# Fitting a nanobody to an alanine-rich isomerase surface

Alanine-rich helices give a binder little to grip: their side chains are short, and burying neighbouring polar groups costs energy unless new partners replace water. This site on 5-carboxymethyl-2-hydroxymuconate isomerase from Paracoccaceae posed that problem across two helices and a loop. Every structure and binding change described here was a computational prediction rather than an observation.

Target sequence: MPHIVLEHGGLDQPLHPLMQALAEAVAAHPAVPRDAVKVRAHRVDYLLLSGEPSFAHVTLRLMDTRGADQHSELADAVMEVLRRDLPETCALCVETVAIPKASFRKR

Starting nanobody: QVQLQESGGGLVQAGGSLRLSCAASGSIGSIERMGWYRQAPGKQREFVAISSNVVHIYAGSVKGRFTISRDNAKNTVYLQMNSLEPEDTAVYYCNVEDDYGEYWGQGTQVTVSA

Structure prediction before any mutation:
Amino acid sequence: MPHIVLEHGGLDQPLHPLMQALAEAVAAHPAVPRDAVKVRAHRVDYLLLSGEPSFAHVTLRLMDTRGADQHSELADAVMEVLRRDLPETCALCVETVAIPKASFRKR
Amino acid sequence: QVQLQESGGGLVQAGGSLRLSCAASGSIGSIERMGWYRQAPGKQREFVAISSNVVHIYAGSVKGRFTISRDNAKNTVYLQMNSLEPEDTAVYYCNVEDDYGEYWGQGTQVTVSA
Repeated sequence: MPHIVLEHGGLDQPLHPLMQALAEAVAAHPAVPRDAVKVRAHRVDYLLLSGEPSFAHVTLRLMDTRGADQHSELADAVMEVLRRDLPETCALCVETVAIPKASFRKR
Repeated sequence: QVQLQESGGGLVQAGGSLRLSCAASGSIGSIERMGWYRQAPGKQREFVAISSNVVHIYAGSVKGRFTISRDNAKNTVYLQMNSLEPEDTAVYYCNVEDDYGEYWGQGTQVTVSA
């Protein structure tokens, strides 16, 4: 159950197209079930960056049953979308976080 | 009925290059994904590269050496394989997914000699 958490600031563009592209990119991976991807975005009002006018940081949350190769492949897919759809001046980061499956609950 | 025509396999020395092609024809719908899988003798089939409408995804073992591309007008996907290693030796299978189903090619042999 991949969760995409987008933290962002300083961007002057609507983000729904980016959020859709991120979900589609993660869902394109063969190890990701269709319709399993959830996306949310959080705008950050106060930034201190090293000269960049904006940033986008994606935390991709994945069940701990996935290995390091899958984390890397999915992070690359997310970064490809970010580079394509955001300004070149935007600072970009992608990280992955393992969710302990044993303690995860959903409806 | 959908047909997949694969080409471009063969024998090459380590460090060499090959380009695979796969054209989808027949009653193909709206293509969502095209890609390549491979199966070496005695091993399970593994993902190599996928081209979706938004992104290209590569297996970690081929990233930086292989490049997937597609020509949507021809319903054709390509795999440029550079810096080939003996470990890349396998039967390579084209995989296409449209809005109705998933289709597989017959496979093309790629052999990389030391």

Numbering runs sequentially along each chain rather than following an antibody scheme. Each design was made from the current lead, initially the starting nanobody, and compared with it. All mutations were in the binder.

## Design 1

In Glu32Asp/Arg33Lys/Ile50Pro/Ser52Thr, binder Glu32 had formed a salt bridge with target Arg34, and Arg33 had hydrogen-bonded to the backbone of target Ala27 and Ala28. Binder Ile50 had rested on target Pro30, and Ser52 had grazed target Ala28.

The variant was predicted to bind far worse. No reliable pose emerged; proline may have disturbed its strand, but the four effects were inseparable.

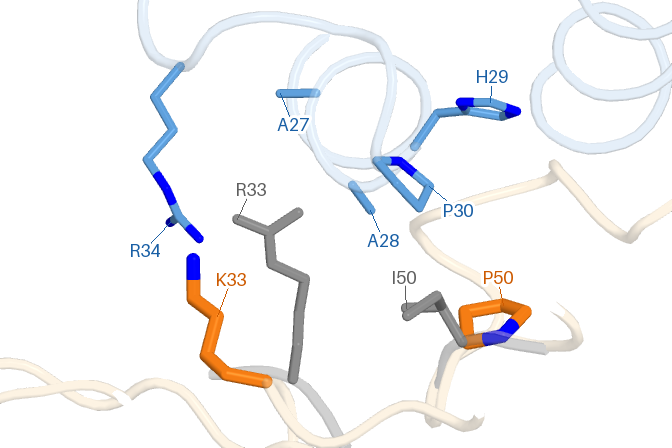
Arg33Lys/Ile50Pro overlaid on the earlier pose, with old side chains gray, new ones orange and target residues, including Ala28, Pro30 and Arg34, blue. Each close-up shows one of several predicted models, with close polar atoms joined by dashes; the text follows the consensus of the predictions, so the two can differ.

## Design 2

Arg33Lys/Ile50Met changed the binder's contacts with the target's Ala27 and Ala28 backbone and Pro30 ring. The pair made for a worse predicted binder. Its placement was uncertain, though flexible methionine may have fitted less snugly than branched isoleucine.

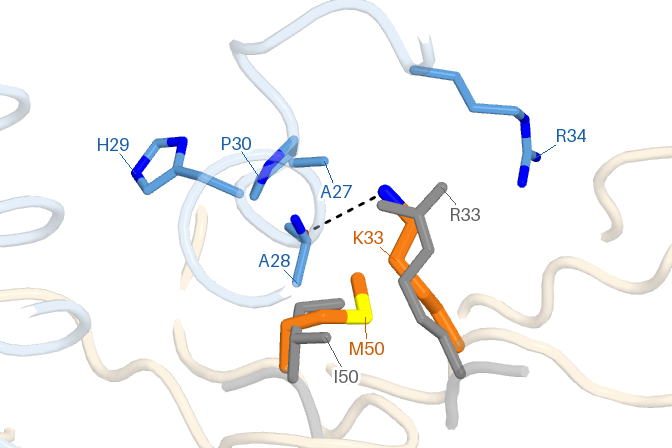
Arg33Lys/Ile50Met beside target Ala27, Ala28 and Pro30.

## Design 3

Ser52Val/Glu97Gln altered a light contact with target Ala28 and a salt bridge to target Arg34. It seemed to hurt modelled binding. There was no dependable pose, but lost charge pairing or crowding by valine was plausible.

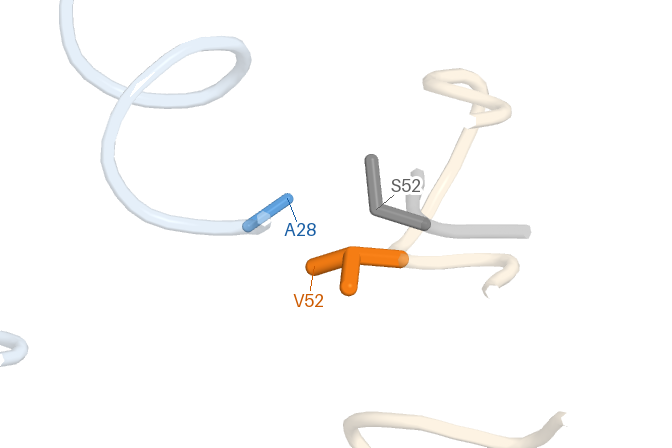
Ser52Val beside target Ala28.

## Design 4

Val54Asn/Ile57His replaced a valine lying against target Glu24 and Ala25 and an isoleucine covering target Ala28, His29 and Ala77. Predicted affinity fell sharply. The binding mode was unresolved; these polar replacements perhaps suited the alanine methyl groups poorly.

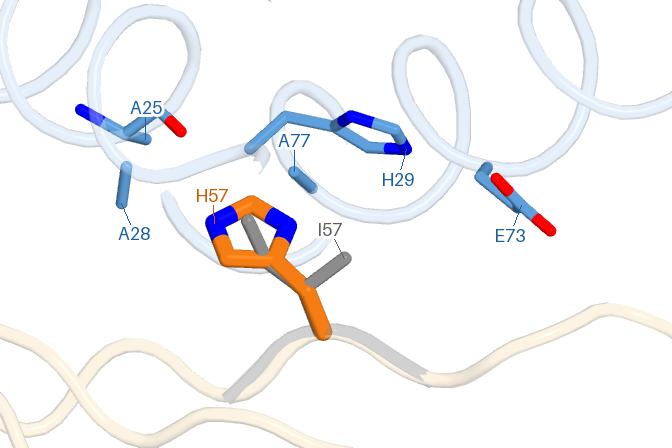
Ile57His overlaid on the earlier pose near target Ala28, His29 and Ala77.

## Design 5

Arg33Lys/Ile57Tyr/Asp98Ser/Asp99Asn replaced the backbone-binding arginine, which sat near the like charge of target Arg34, the isoleucine over target Ala28, His29 and Ala77, and two CDR3 aspartates without stable contacts.

The modelled interface was better, and this became the current lead. Binder Tyr57 kept isoleucine's contacts, reached target Glu73 and Leu74, and hydrogen-bonded to the backbone of target Ala25. Binder Lys33 bonded to the backbone of target Ala28, while binder Gly60 lost its bond to target Glu73. Tyrosine plausibly helped by spanning both helices with its ring and hydroxyl, although its effect was not isolated.

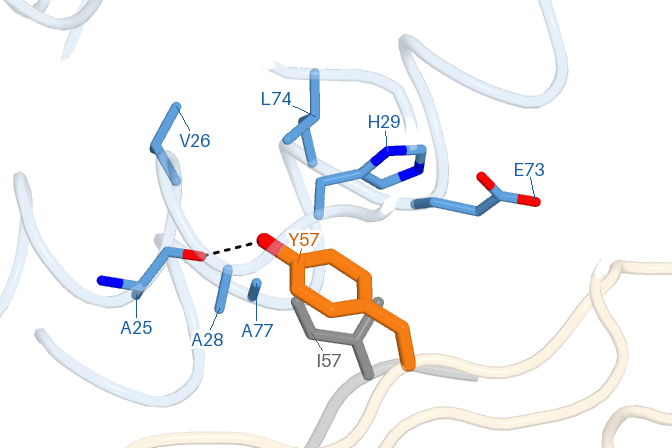
Ile57Tyr among target Ala25, His29, Glu73, Leu74 and Ala77.

## Design 6

Lys33Asn/Ile50Leu changed the residues bonding to target Ala28 and leaning on target Pro30. This variant was expected to bind much worse. It could not be placed reliably; asparagine may have been too short to reach the target backbone.

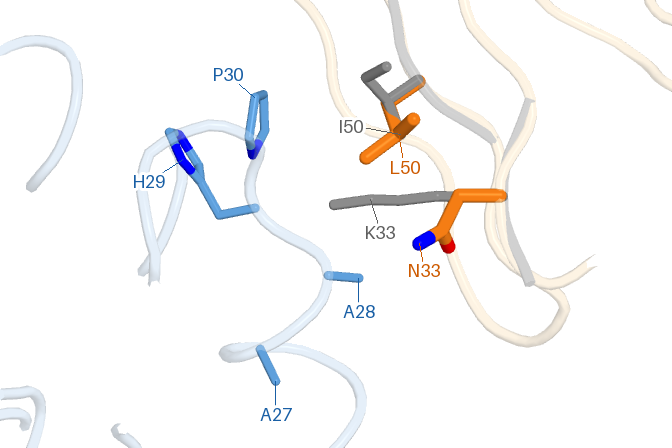
Lys33Asn/Ile50Leu overlaid on the earlier pose near target Ala28 and Pro30.

## Design 7

Glu32Gln/Val54Asn/Val55Tyr/Tyr57Val altered a glutamate now only brushing target Arg34 and three CDR2 residues gathered around target Ala25. The combination made for a far worse predicted binder. No clear pose resulted, but valine could not have supplied the reach or hydroxyl of binder Tyr57.

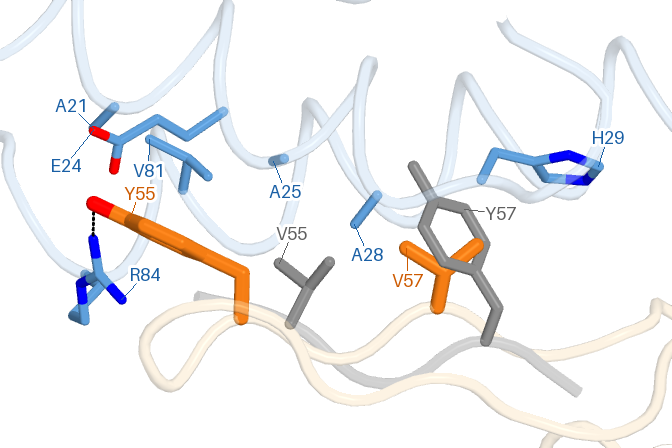
Val55Tyr/Tyr57Val near target Ala25, Ala28, Val81 and Arg84.

## Design 8

Glu32Leu/Lys33Arg/Val54Ile/Tyr57Ser changed residues contacting target Arg34, Ala28, Glu24 and both helices, respectively. It appeared to hurt computed binding badly. The geometry was uncertain, though serine probably left much of the tyrosine's footprint uncovered.

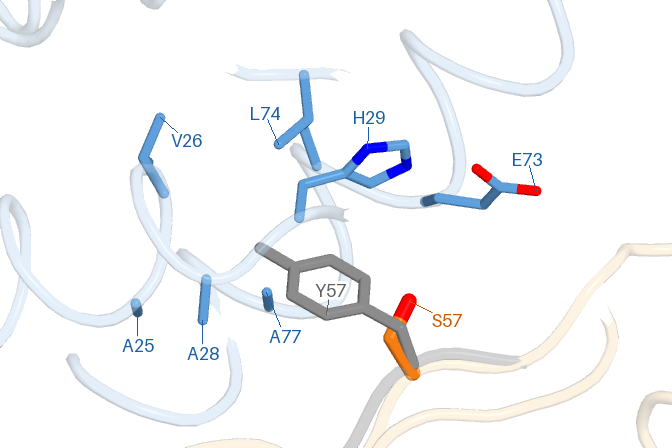
Tyr57Ser overlaid on the earlier pose near target Ala25, His29 and Leu74.

## Design 9

Val55Thr/Ala59Thr replaced a valine nestled against target Ala25, Ala77 and Glu80 and an alanine skimming target Glu73. Predicted affinity dropped steeply. No trustworthy pose emerged. Threonine resembles valine in shape, so burying its hydroxyl among alanines was one possible cost.

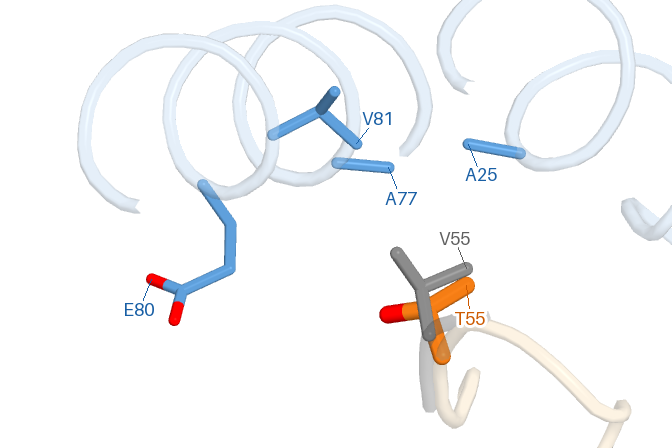
Val55Thr beside target Ala25, Ala77, Glu80 and Val81.

## Design 10

Lys33Gln/Tyr57Arg exchanged the side chains bonding to the target backbone at Ala28 and Ala25. The modelled interface was far worse than the current lead's. New contacts could not be assigned, but arginine's charge was probably ill suited to tyrosine's largely nonpolar seat.

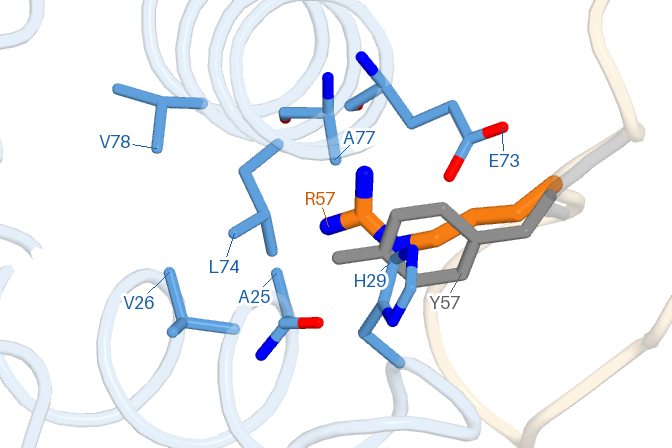
Tyr57Arg overlaid on the earlier pose near target Ala25, Leu74 and Ala77.

## Design 11

Lys33Ile/Val54Phe replaced the lysine bonded to target Ala28 and the valine against target Glu24 and Ala25. The variant was predicted to bind far more weakly. Its pose was unsettled; isoleucine's side chain cannot donate a hydrogen bond, and phenylalanine may have crowded the helix.

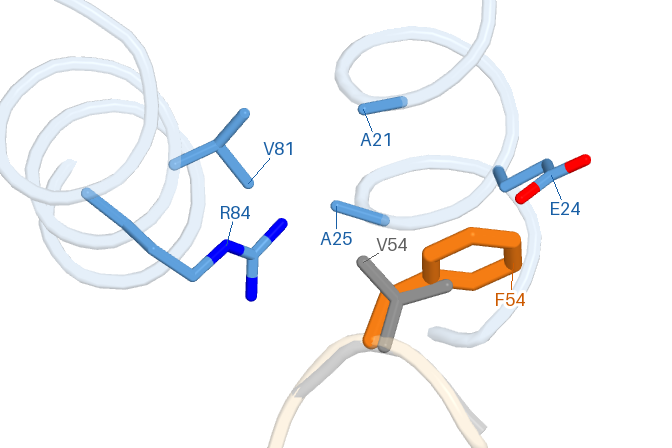
Val54Phe overlaid on the earlier pose near target Glu24, Ala25 and Arg84.

## Design 12

In Val54Gln/His56Asn, the valine had touched target Glu24 and Ala25 and bonded through its backbone to target Arg84. The histidine had no lasting contact.

The pair made for a better predicted binder and became the current lead. Binder Gln54 retained those contacts, reached target Ala21 and added hydrogen bonds to target Glu24 and Arg84, although binder Ile50 slipped off target Pro30. Glutamine's amide both donates and accepts hydrogen bonds, which probably suited these oppositely charged partners, but a contribution from binder Asn56 remained possible.

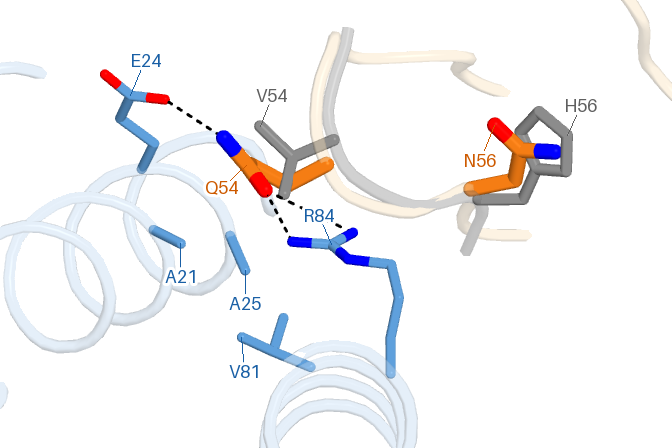
Val54Gln/His56Asn with target Ala21, Glu24, Ala25 and Arg84.

## Design 13

Tyr57Ile/Ser98Asp restored two starting residues, replacing the tyrosine spanning both target helices and a serine grazing target Arg34. It seemed to weaken modelled binding.

Binder Ile57 still met target Ala28, His29 and Ala77, but lost the bond to target Ala25 and the packing against target Pro30, Glu73 and Leu74. Binder Asp98 made no stable contact, and packing gained by binder Phe47 and Ile50 apparently did not compensate. This supported a role for tyrosine, although position 98 had again changed alongside it.

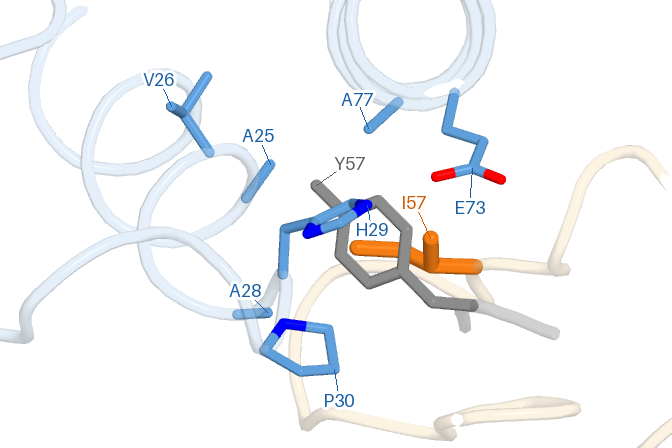
Tyr57Ile among target Ala25, Ala28, His29 and Ala77.

## Design 14

Lys33Thr/Val55Phe altered the bond to target Ala28 and the packing against target Ala25, Ala77 and Glu80. Predicted affinity went down sharply. No firm pose was found; threonine's shorter reach and missing charge offered one explanation.

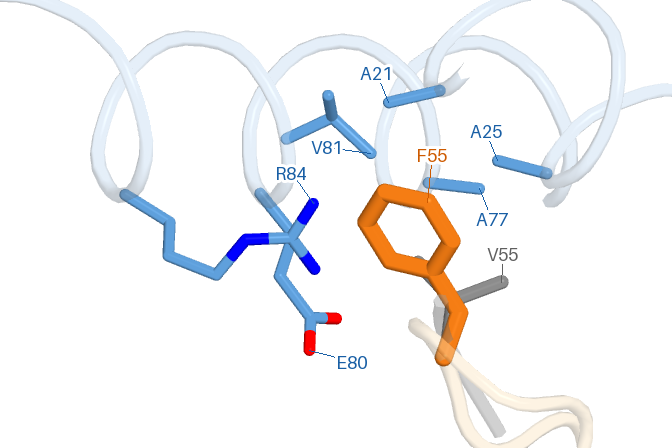
Val55Phe overlaid on the earlier pose near target Ala25, Ala77 and Glu80.

## Design 15

Gln54Val/Val55Tyr replaced the glutamine bonded to target Glu24 and Arg84 and the valine against target Ala25, Ala77 and Glu80. The modelled interface was about equal to that of the current lead, which was retained.

Binder Val54 lost the side-chain hydrogen bonds, binder Tyr55 kept valine's partners, and binder Lys33 shifted its bond from target Ala28 to Ala27. Position 55 could thus accommodate a ring, which may have offset a loss at position 54.

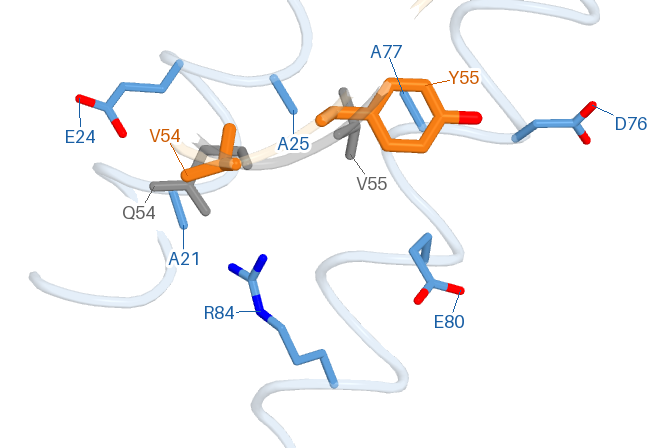
Gln54Val/Val55Tyr near target Glu24, Ala25, Glu80 and Arg84.

## Design 16

Gln54Asn/Tyr57Thr shortened the side chains bonding to target Glu24, Arg84 and Ala25. This variant was computed to bind much worse. Its orientation was uncertain, but both replacements remained polar, suggesting that reach mattered as well as hydrogen-bonding ability.

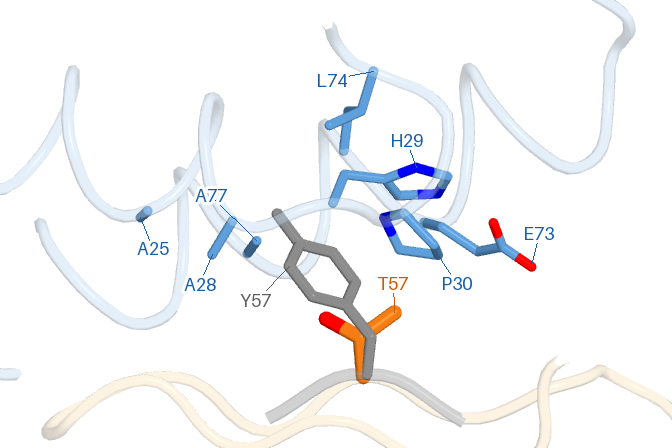
Tyr57Thr overlaid on the earlier pose near target Ala25, His29 and Leu74.

## Design 17

Glu32Asp/Lys33Ser/Tyr57Trp/Tyr58Phe changed a salt bridge to target Arg34, bonds to target Ala28 and Ala25, and a glancing contact with target Glu73. It made for a far poorer predicted binder. No credible pose emerged; the shortened CDR1 residues may have fallen short, or tryptophan may have fitted poorly.

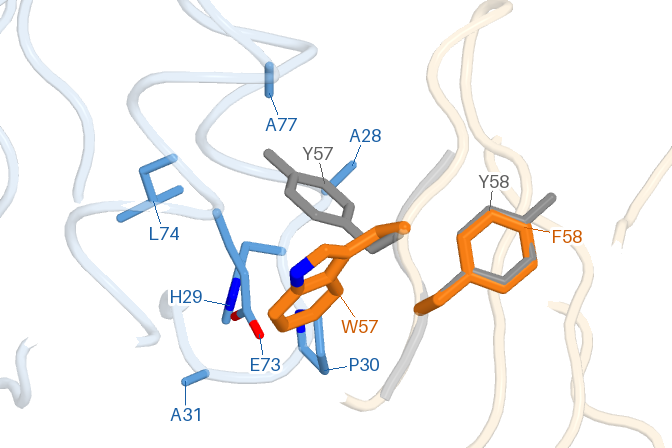
Tyr57Trp/Tyr58Phe overlaid on the earlier pose near target His29, Pro30 and Glu73.

## Design 18

Ser52Gly/Ala59Arg replaced a serine brushing target Ala28 and an alanine with no persistent contact. It seemed to help predicted binding, and the variant became the current lead.

Binder Gly52 still only brushed target Ala28, and binder Arg59 found no steady partner, so their contacts did not explain the gain. Binder Ile50 returned to target Pro30, perhaps because glycine let CDR2 settle differently.

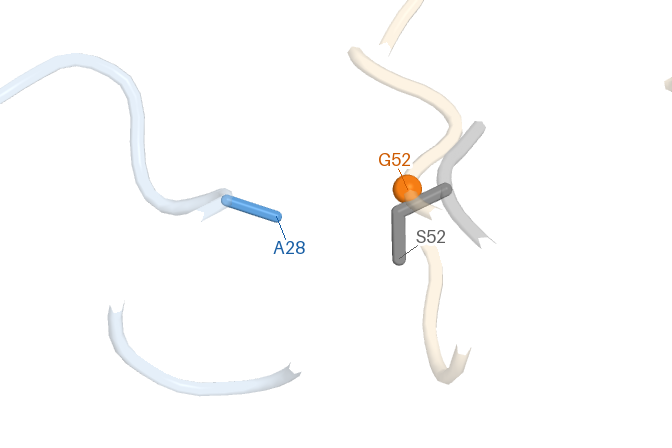
Ser52Gly beside target Ala28.

## Design 19

Lys33Trp/Asn53Tyr replaced the lysine now bonded to the backbone of target Ala28 and His29 and an asparagine skimming target Glu24. Predicted affinity fell steeply. The complex was poorly defined, but a rigid indole probably could not follow lysine's slender path to the backbone.

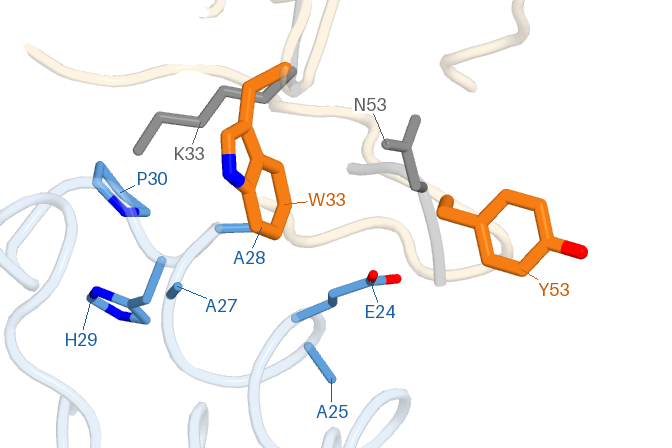
Lys33Trp/Asn53Tyr overlaid on the earlier pose near target Glu24, Ala28 and His29.

## What the predictions favored

Design 18 was best overall, carrying Arg33Lys/Ser52Gly/Val54Gln/His56Asn/Ile57Tyr/Ala59Arg/Asp98Ser/Asp99Asn. It was predicted to bind far better than the starting nanobody, with moderate confidence in its interface.

Final sequence: QVQLQESGGGLVQAGGSLRLSCAASGSIGSIEKMGWYRQAPGKQREFVAISGNQVNYYRGSVKGRFTISRDNAKNTVYLQMNSLEPEDTAVYYCNVESNYGEYWGQGTQVTVSA

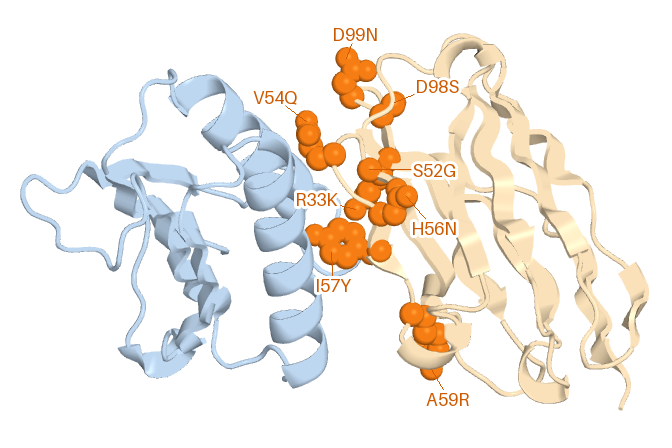
The final complex, with the target pale blue, the binder pale orange and side chains differing from the start as orange spheres.

The predictions favored a CDR2 that covered the target's alanines while reaching nearby polar groups. Binder Tyr57 spanned both helices and bonded to backbone, Gln54 engaged target Glu24 and Arg84, and Val55 supplied nonpolar packing, with tyrosine tolerated there alongside binder Val54. Around the target loop, the preferred arrangement had binder Glu32 paired with target Arg34, a long, positive hydrogen-bond donor at binder position 33, and hydrophobic binder Phe47 and Ile50 against target Pro30.

Because mutations always came in groups, the warnings were tentative. In the binder, the predictions disfavored uncharged residues at 33, asparagine at 54, threonine at 55, and replacing Glu32, Ile50 or Tyr57.